Q: The target is a bacterial HTH hxlR-type domain-containing protein.

Target sequence: MTKKLDYEYCKAAPMLEWMGNKWALVVLLKVSENEPVRFNELYRTIPAISEKVLSQVLRQLYTDGILDRQLYPDVPPRVEYSVSDFGKTLLPHVKALINWGRENFDQIMSNRQKNQN

Starting minibinder sequence: GLSSDEKIFEALNAFLQFLIALLASGGNEESEEEAADNFSELENLLEEMTPEEREEFFDFLERIV

Here is the predicted structure of the unmutated complex.
């Protein structure tokens, strides 16, 4: 952060950056549908994602406190993911954003067409 | 190419990335460029879809909320 930023931008910027990473919100939504969930169970529910990308996204969401990760002492050890209490406060806003985008899709298309020249 | 399910999930991802970048675009030029790139990707994916697949995509958006 080498630029001078106002308070609102500085506070929001890191959150908006990770939320824009490919697959991040998709993975969050899919975990919320069937939590707790193991890696391979989740992988099978998201066509087009690679195992490497899914692993990276899960690590990011856990590091950011959006998902919980639980290790069970099975043989071999079993890991499960679930949406954290903090992540549960985010989910309604993600869904609201999707609804807004869906309901306004035609207007968004029209606005961008008009402003592209 | 991609199966119908793969197209729908790629489009869902592009849609979400576009919406997030759009929200951030008032903050800096980098976010505005990301919004334009993400929107173009979404447009390309939708163009590759059949009318039935497009209908399925928008129905899917309704279901996941």
């Amino acid at each position: 952060m080498t630029k001078k930023l106002d308070y609102e931008y500085c506070k929001a910027a890191p959150m908006l950056e990770w939320m824009g990473n490919k697959w991040a919100l998709v993975v969050l939504l899919k975990v919320s549908e069937n939590e707790p969930v193991r890696f391979n169970e989740l992988y099978r529910t998201i066509p087009a994602i690679s195992e490497k990308v899914l692993s990276q996204v899960l690590r990011q969401l856990y590091t950011d406190g959006i998902l919980d990760r639980q290790l069970y002492p099975d043989v071999p050890p079993r890991v499960e993911y679930s949406v954290s209490d903090f992540g549960k406060t985010l989910l309604p806003h993600v869904k609201a954003l999707i609804n807004w985008g869906r309901e306004n899709f035609d207007q968004i298309m029209s606005n961008r067409q008009k402003n592209q020249n | 190419g991609l199966s119908s399910d793969e197209k729908i999930f790629e489009a869902l991802n592009a849609f979400l990335q576009f919406l997030i970048a759009l929200l951030a675009s008032g903050g800096n030029e980098e976010s505005e460029e990301e919004a334009a790139d993400n929107f173009s990707e979404l447009e390309n994916l939708l163009e590759e879809m059949t009318p039935e697949e497009r209908e399925e995509f928008f129905d899917f958006l309704e279901r996941i909320v």

A: Every structure and effect here is predicted; nothing rests on measured binding.

Q: In the binder, do isoleucine in place of Leu23 and histidine in place of Phe39 raise, lower or preserve binding?

A: They roughly preserve predicted binding, so the starting design remains the current lead. Isoleucine still meets target Leu97. Histidine keeps target Met109 and Arg112 and adds a hydrogen bond to the Met109 backbone, perhaps offset by packing lost elsewhere.

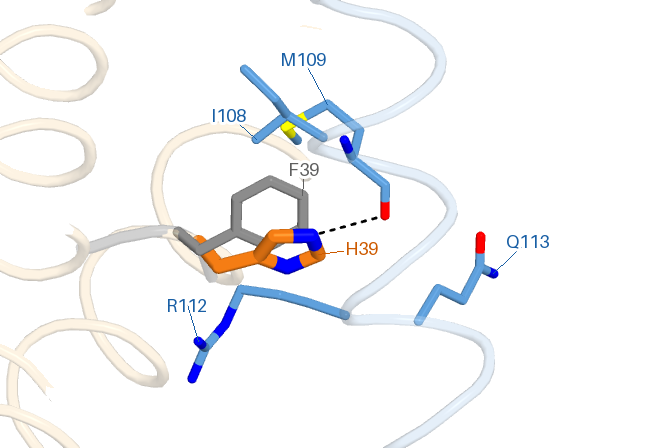
Histidine in place of Phe39 near target Met109 and Arg112, with the old side chain gray, the new orange and target residues blue. Here and below, any dashes link polar atoms that lie close in one sampled model; the text goes by what most predictions agree on, which may be fewer bonds.

Q: Is binding gained with alanine in place of Leu12, leucine in place of Phe15, and tyrosine in place of both Ala36 and Glu62?

A: No, predicted binding falls sharply, and the variant has no reliable placement. The original side chains cover target Val26, Ile98 and Phe105 and form a salt bridge with Arg102, so lost packing and charge pairing may both matter.

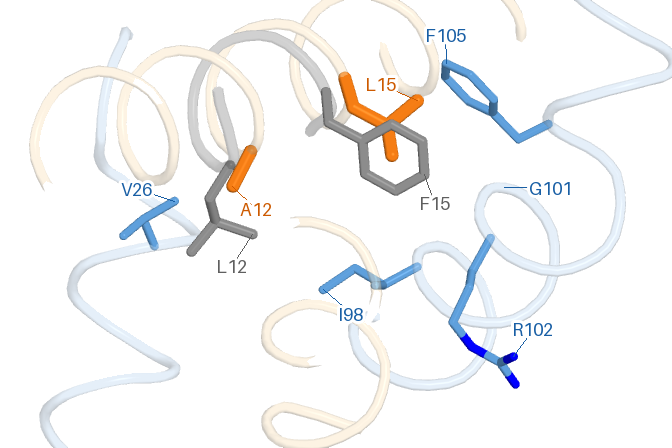
Leucine in place of Phe15 and alanine in place of Leu12, with target Val26, Ile98 and Phe105.

Q: Is binding worse than the current lead's with glutamine in place of Glu6, methionine in place of Leu19, proline in place of Asn28 and leucine in place of Glu43?

A: Yes, it is predicted to be worse. Glutamine and methionine keep their predecessors' partners, but proline loses the hydrogen bond to target Tyr9, and binder Leu22 leaves target Trp100. Either loss could contribute.

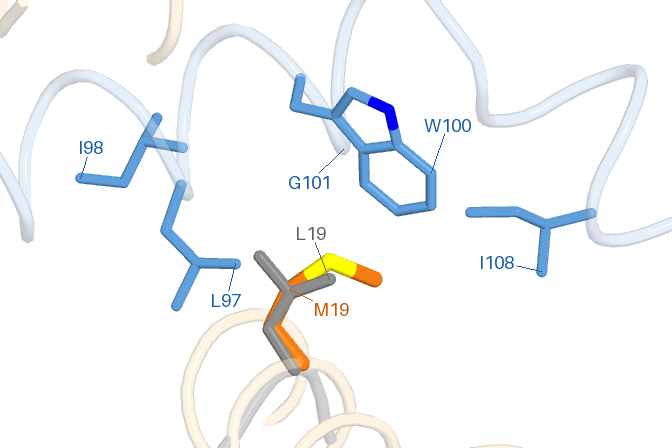
Methionine in place of Leu19, with target Leu97, Trp100 and Gly101.

Q: Is binding diminished by valine in place of both Phe9 and Leu12, and tryptophan in place of both Leu23 and Val65?

A: Yes, modelled binding is diminished. Binder Phe9 spans target Trp23, Val26, Lys30, Ile46 and Pro47, whereas valine reaches only Trp23 and Pro47. Binder Val12 merely grazes target Val26. The extra packing at binder position 23 apparently cannot compensate.

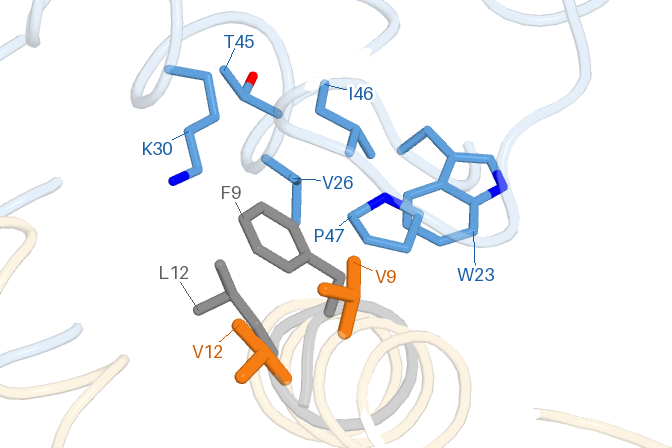
Valine in place of Phe9 and Leu12, with target Trp23, Val26 and Pro47.

Q: What happens to binding with tyrosine in place of both Phe9 and Gln17?

A: It is predicted to hold steady, and the current lead stays. Binder Tyr9 keeps the ring's packing and hydrogen-bonds to target Lys30 and the Thr45 backbone. Binder Tyr17 trades a backbone bond at target Gly20 for bonds at Asn21 and Lys22. New hydrogen bonds may only repay the cost of displacing water.

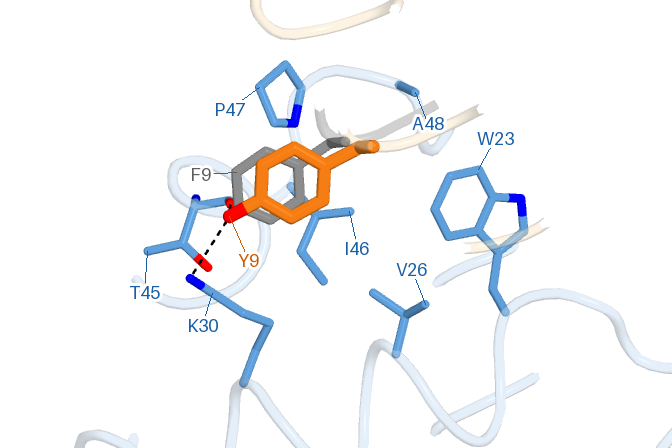
Tyrosine in place of Phe9, with target Trp23, Lys30 and Thr45.

Q: Does tyrosine in place of Phe9 gain binding when paired with isoleucine in place of Leu42?

A: No, the prediction is neutral, and neither is kept. Tyrosine again bonds to target Lys30, while isoleucine rests against target Phe105 as leucine does. The added hydroxyl seems to offer little.

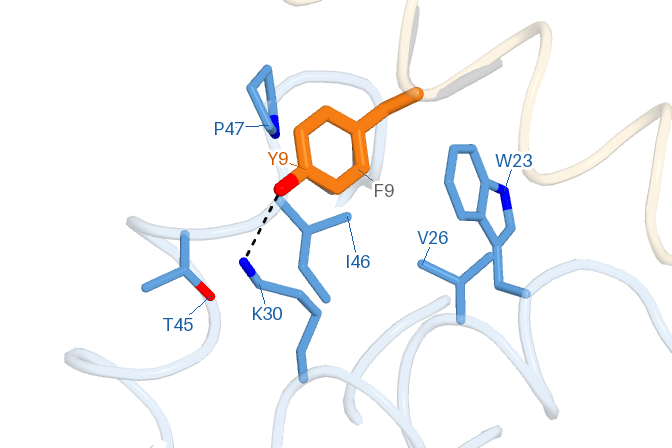
Tyrosine in place of Phe9, with target Val26, Lys30 and Pro47.

Q: Is binding worse with glutamine in place of Leu19, tyrosine in place of Ile20, isoleucine in place of Leu23 and alanine in place of Gly27?

A: Yes, far worse in the prediction, with no trustworthy bound arrangement. Binder Leu19 and Ile20 normally lie against a nonpolar surface including target Leu25, Leu97 and Trp100. A polar amide and a bulky ring plausibly suit it poorly.

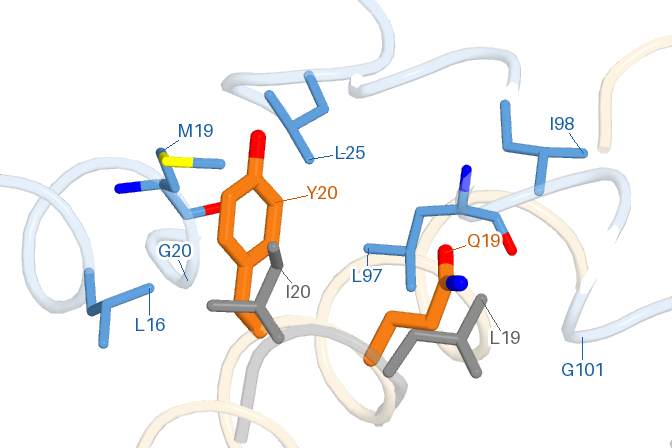
Tyrosine in place of Ile20 and glutamine in place of Leu19, laid onto the earlier design's pose beside target Leu25 and Leu97.

Q: Do glutamine in place of Phe9 and glutamate in place of Val65 diminish binding?

A: Yes, computed binding is diminished, and how the variant sits is uncertain. Both mutations put polar groups where nonpolar ones meet the target, around its Trp23 and Ile98 respectively, which may explain the decline.

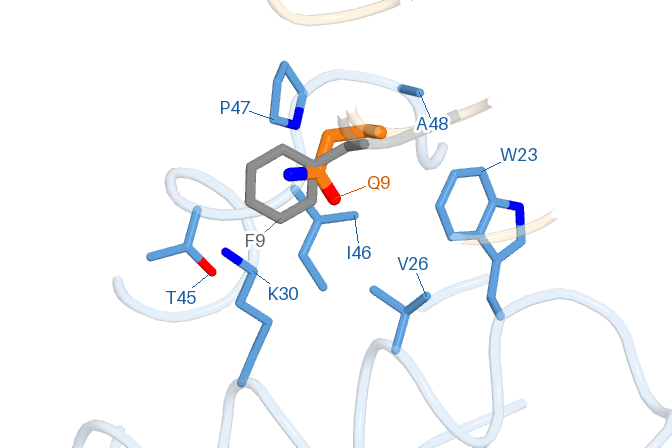
Glutamine in place of Phe9, with target Trp23, Val26 and Ile46.

Q: Do aspartate in place of Ser40 and alanine in place of Val65 raise, lower or preserve binding?

A: They raise predicted binding, and both enter the current lead. The contacts do not explain why: aspartate has no consistent partner in this trial, and alanine keeps target Ile98 while giving up Lys95 and Asn99.

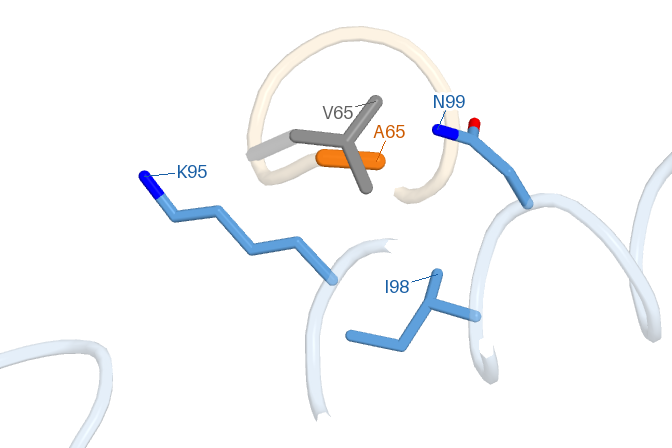
Alanine in place of Val65, with target Lys95, Ile98 and Asn99.

Q: Do glutamate in place of Asp5 and methionine in place of Phe39 make a gain-of-binding variant?

A: No, expected binding is about level, so neither is adopted. Glutamate still touches target Pro47, and methionine target Met109 and Arg112. Salt bridges appear from binder Asp40 and Glu43 to that arginine, without evident net benefit.

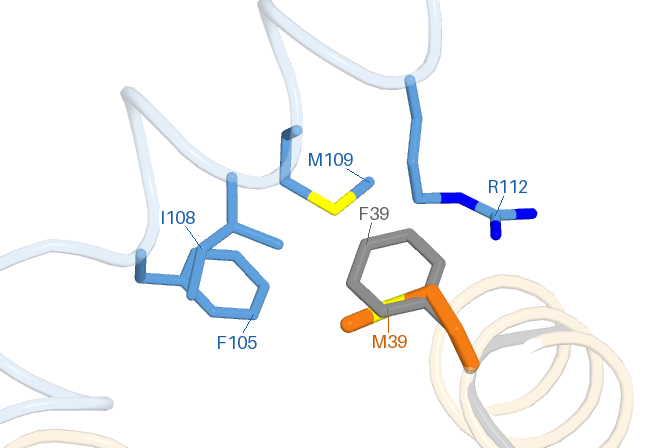
Methionine in place of Phe39, with target Met109 and Arg112.

Q: Is binding worse with methionine in place of both Phe9 and Ala24, tryptophan in place of Phe58 and tyrosine in place of Phe60?

A: No, it is predicted to be better, and all four carry forward. Previously unengaged, binder position 24 now reaches target Leu16 and Glu17, and position 60 hydrogen-bonds to target Lys30 and Glu33. The larger tryptophan covers target Arg102 as well as Phe105. Binder Met9 loses target Val26 and Ile46. The broader interface may be responsible, though no mutation is isolated.

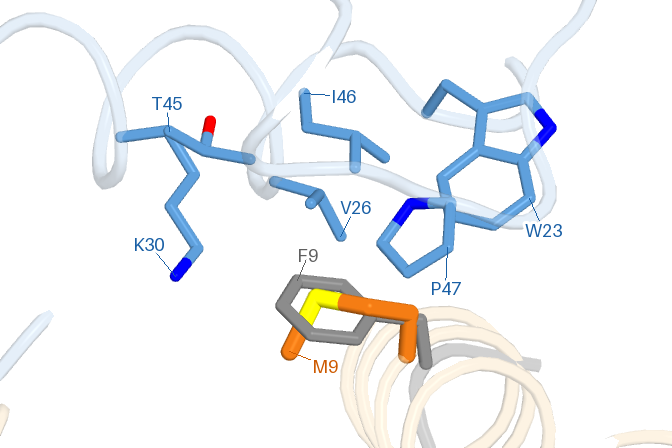
Methionine in place of Phe9, with target Trp23, Lys30 and Pro47.

Q: Is binding diminished with phenylalanine in place of Met9 and leucine in place of Asn13?

A: Yes, predicted binding is greatly diminished. Phenylalanine regains target Val26 and Ile46, but leucine loses the hydrogen bond to the target's Trp23 backbone. Binder Glu10 and Gln17 also lose contacts, suggesting that leucine unsettles its neighbors.

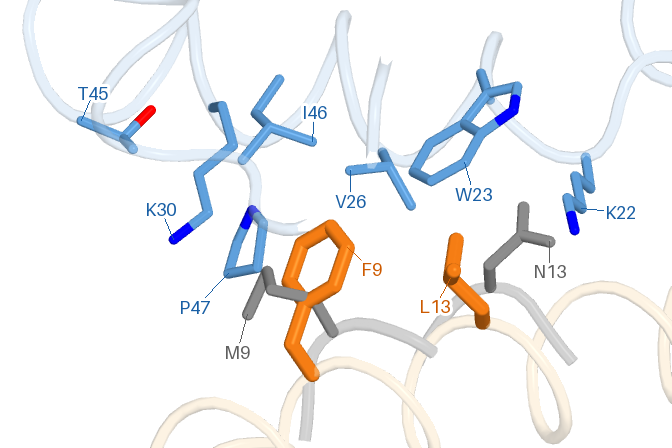
Phenylalanine in place of Met9 and leucine in place of Asn13, with target Lys22, Trp23 and Val26.

Q: How does binding respond to tyrosine in place of both Met9 and Phe39, aspartate in place of Glu10 and histidine in place of Phe15?

A: It drops steeply in the prediction, and no dependable complex emerges. The shorter aspartate may strain the salt bridge to target Lys22, while histidine would bring polarity against target Ile98 and Gly101.

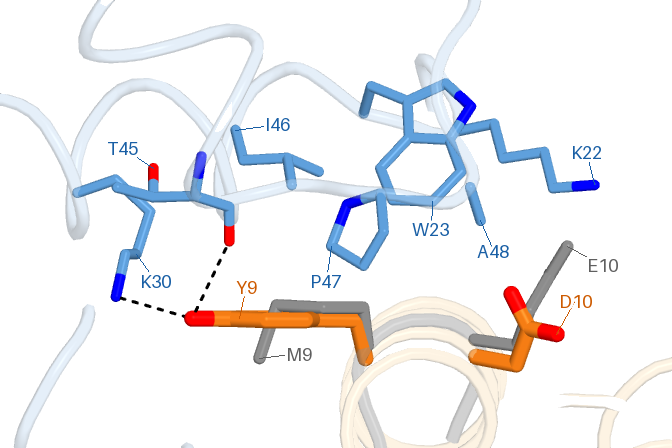
Tyrosine in place of Met9 and aspartate in place of Glu10, with target Lys22, Trp23 and Pro47.

Q: Is there a binding gain from phenylalanine in place of Met9 and glycine in place of Leu61?

A: No, a loss is predicted. Phenylalanine adds target Val26, but glycine scarcely reaches target Ile98, which binder Phe15 also leaves. Removing the leucine probably costs packing and may loosen the binder's third helix.

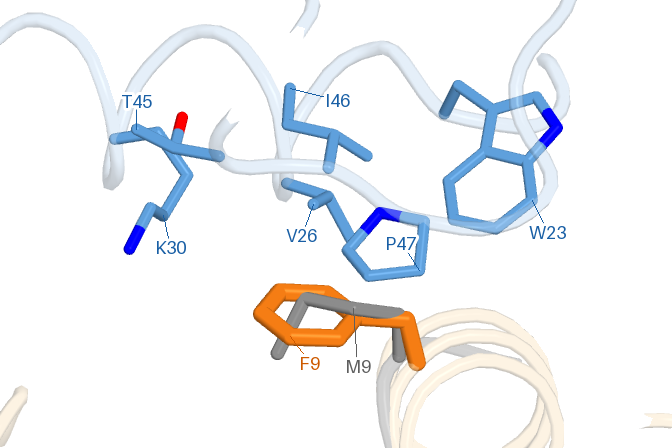
Phenylalanine in place of Met9, with target Trp23, Val26 and Pro47.

Q: Is binding worse with tyrosine in place of Leu23, arginine in place of both Asp40 and Glu43, and phenylalanine in place of Leu46?

A: Yes, modelled binding is worse. Tyrosine loses leucine's contacts with target Tyr9 and Leu97. In the current lead, Asp40 forms a salt bridge with target Arg112; arginine removes it and may add repulsion.

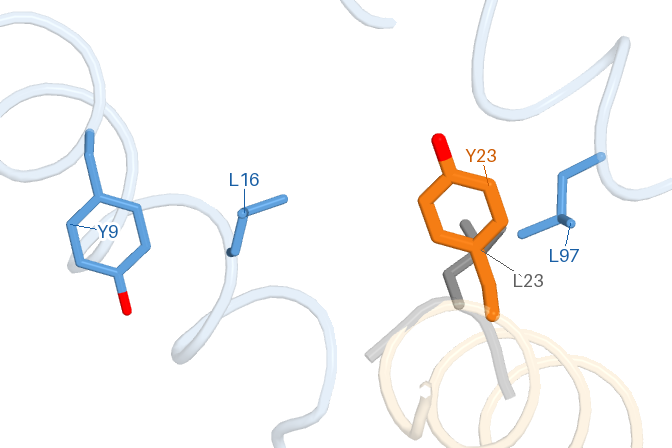
Tyrosine in place of Leu23, with target Tyr9, Leu16 and Leu97.

Q: Is binding diminished by phenylalanine in place of Leu19, tyrosine in place of Leu23, tryptophan in place of Tyr60 and isoleucine in place of Leu61?

A: Yes, the predicted loss is large. Tryptophan forfeits the hydrogen bonds to target Lys30 and Glu33, isoleucine leaves target Ile98, and tyrosine exchanges target Tyr9 and Leu97 for Leu16. Phenylalanine adds target Ile108, apparently too little to compensate.

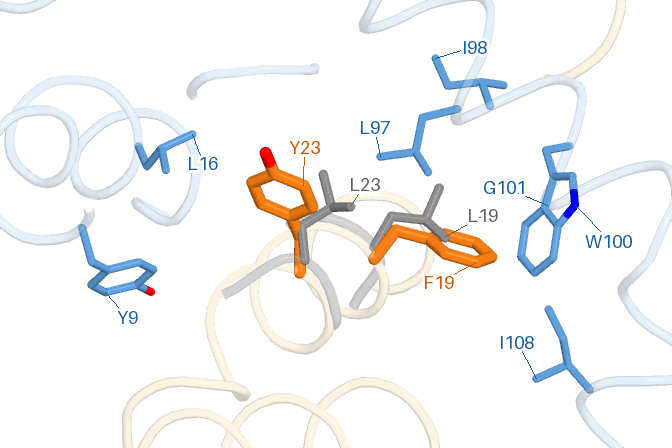
Phenylalanine in place of Leu19 and tyrosine in place of Leu23, with target Leu16, Leu97 and Trp100.

Q: Do phenylalanine in place of Met9 and methionine in place of Phe15 raise, lower or preserve binding?

A: They roughly preserve computed binding, leaving the current lead unchanged. Phenylalanine adds target Val26, while methionine keeps target Gly101 but loses Ile98. This suggests that the earlier declines with phenylalanine at position 9 owe more to the accompanying mutations.

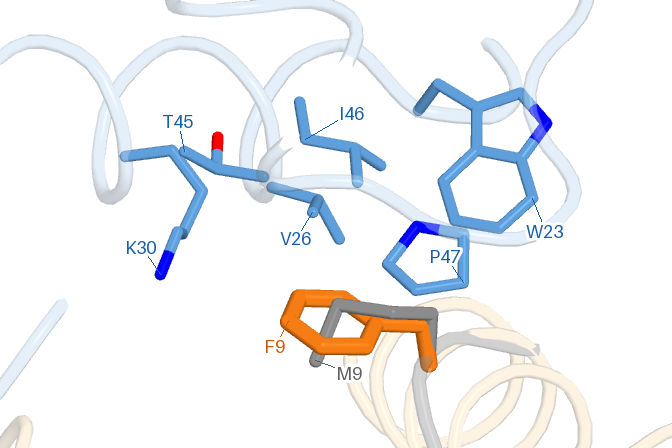
Phenylalanine in place of Met9, with target Trp23, Val26 and Lys30.

Q: Should alanine in place of Asn13 with asparagine in place of Gln17 count as a gain of binding?

A: Yes, a gain is predicted, and both are kept. Alanine touches target Trp23 without the old backbone bond, and position 17 shifts its backbone bond from target Gly20 to Lys22. Since the Trp23 bond appears dispensable, leucine's earlier trouble at position 13 may reflect its bulk.

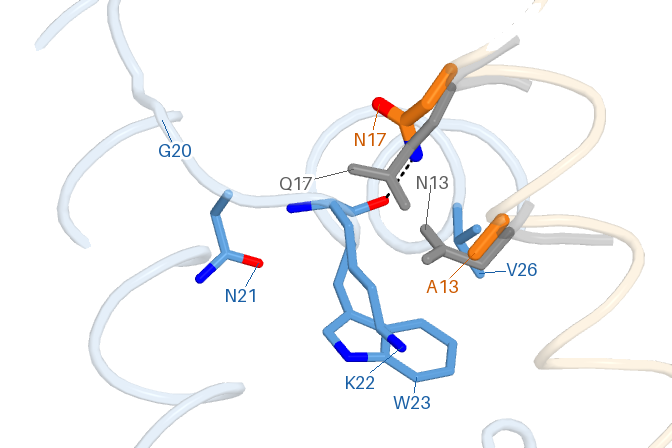
Alanine in place of Asn13 and asparagine in place of Gln17, with target Gly20, Lys22 and Trp23.

Q: Is binding worse with leucine in place of Ile20 and glutamine in place of Glu43?

A: No, the predictions are comparable, and the current lead stands. Leucine only brushes target Leu25 and Leu97, where isoleucine sits closer, while glutamine keeps target Met109, a contact that seems not to need a charge.

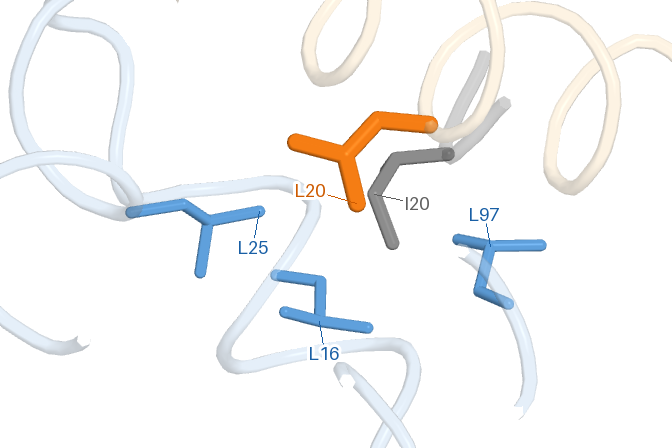
Leucine in place of Ile20, with target Leu16, Leu25 and Leu97.

Q: Which design is best overall?

A: The one carrying Met9, Ala13, Asn17, Met24, Asp40, Trp58, Tyr60 and Ala65. It is predicted to bind far better than the start, with a confidently modelled interface.

Its sequence: GLSSDEKIMEALAAFLNFLIALLMSGGNEESEEEAADNFDELENLLEEMTPEEREEFWDYLERIA

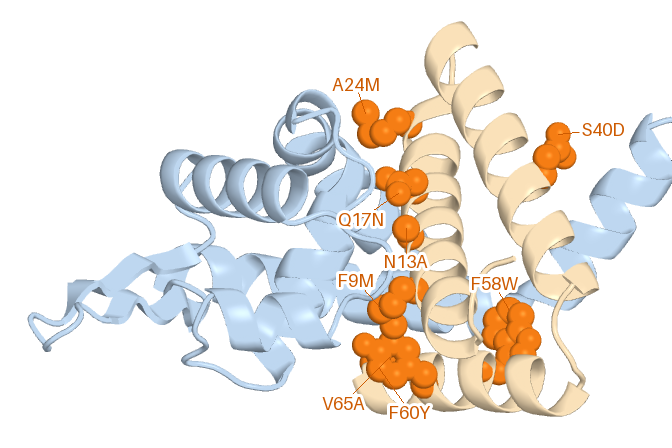
The whole final complex, with the target pale blue, the binder pale orange and side chains that differ from the start as orange spheres.

Q: What does this target want from a binder?

A: The predictions favor a nonpolar face on the first helix, with binder Leu12, Phe15, Leu16, Leu19, Ile20 and Leu23 covering target Leu25, Val26, Leu97, Ile98 and Trp100. Binder position 9 suits methionine or an aromatic ring against target Trp23 and Pro47. Compact residues at binder positions 13 and 17, beside Glu10, suit the region around target Lys22.

On the other helices, they favor binder Phe39, Trp58 and Leu61 against target Met109, Phe105 and Ile98, an acid at position 40 near target Arg112, and Tyr60 bonding to target Lys30 and Glu33.

They disfavor variants with valine or glutamine at binder position 9, smaller residues at 12, leucine at 13, polar groups at 15 or 19, aromatic rings at 19, 20 or 23, arginines at 40 and 43, or glycine at 61. Because every trial combines mutations, these individual preferences remain inferences.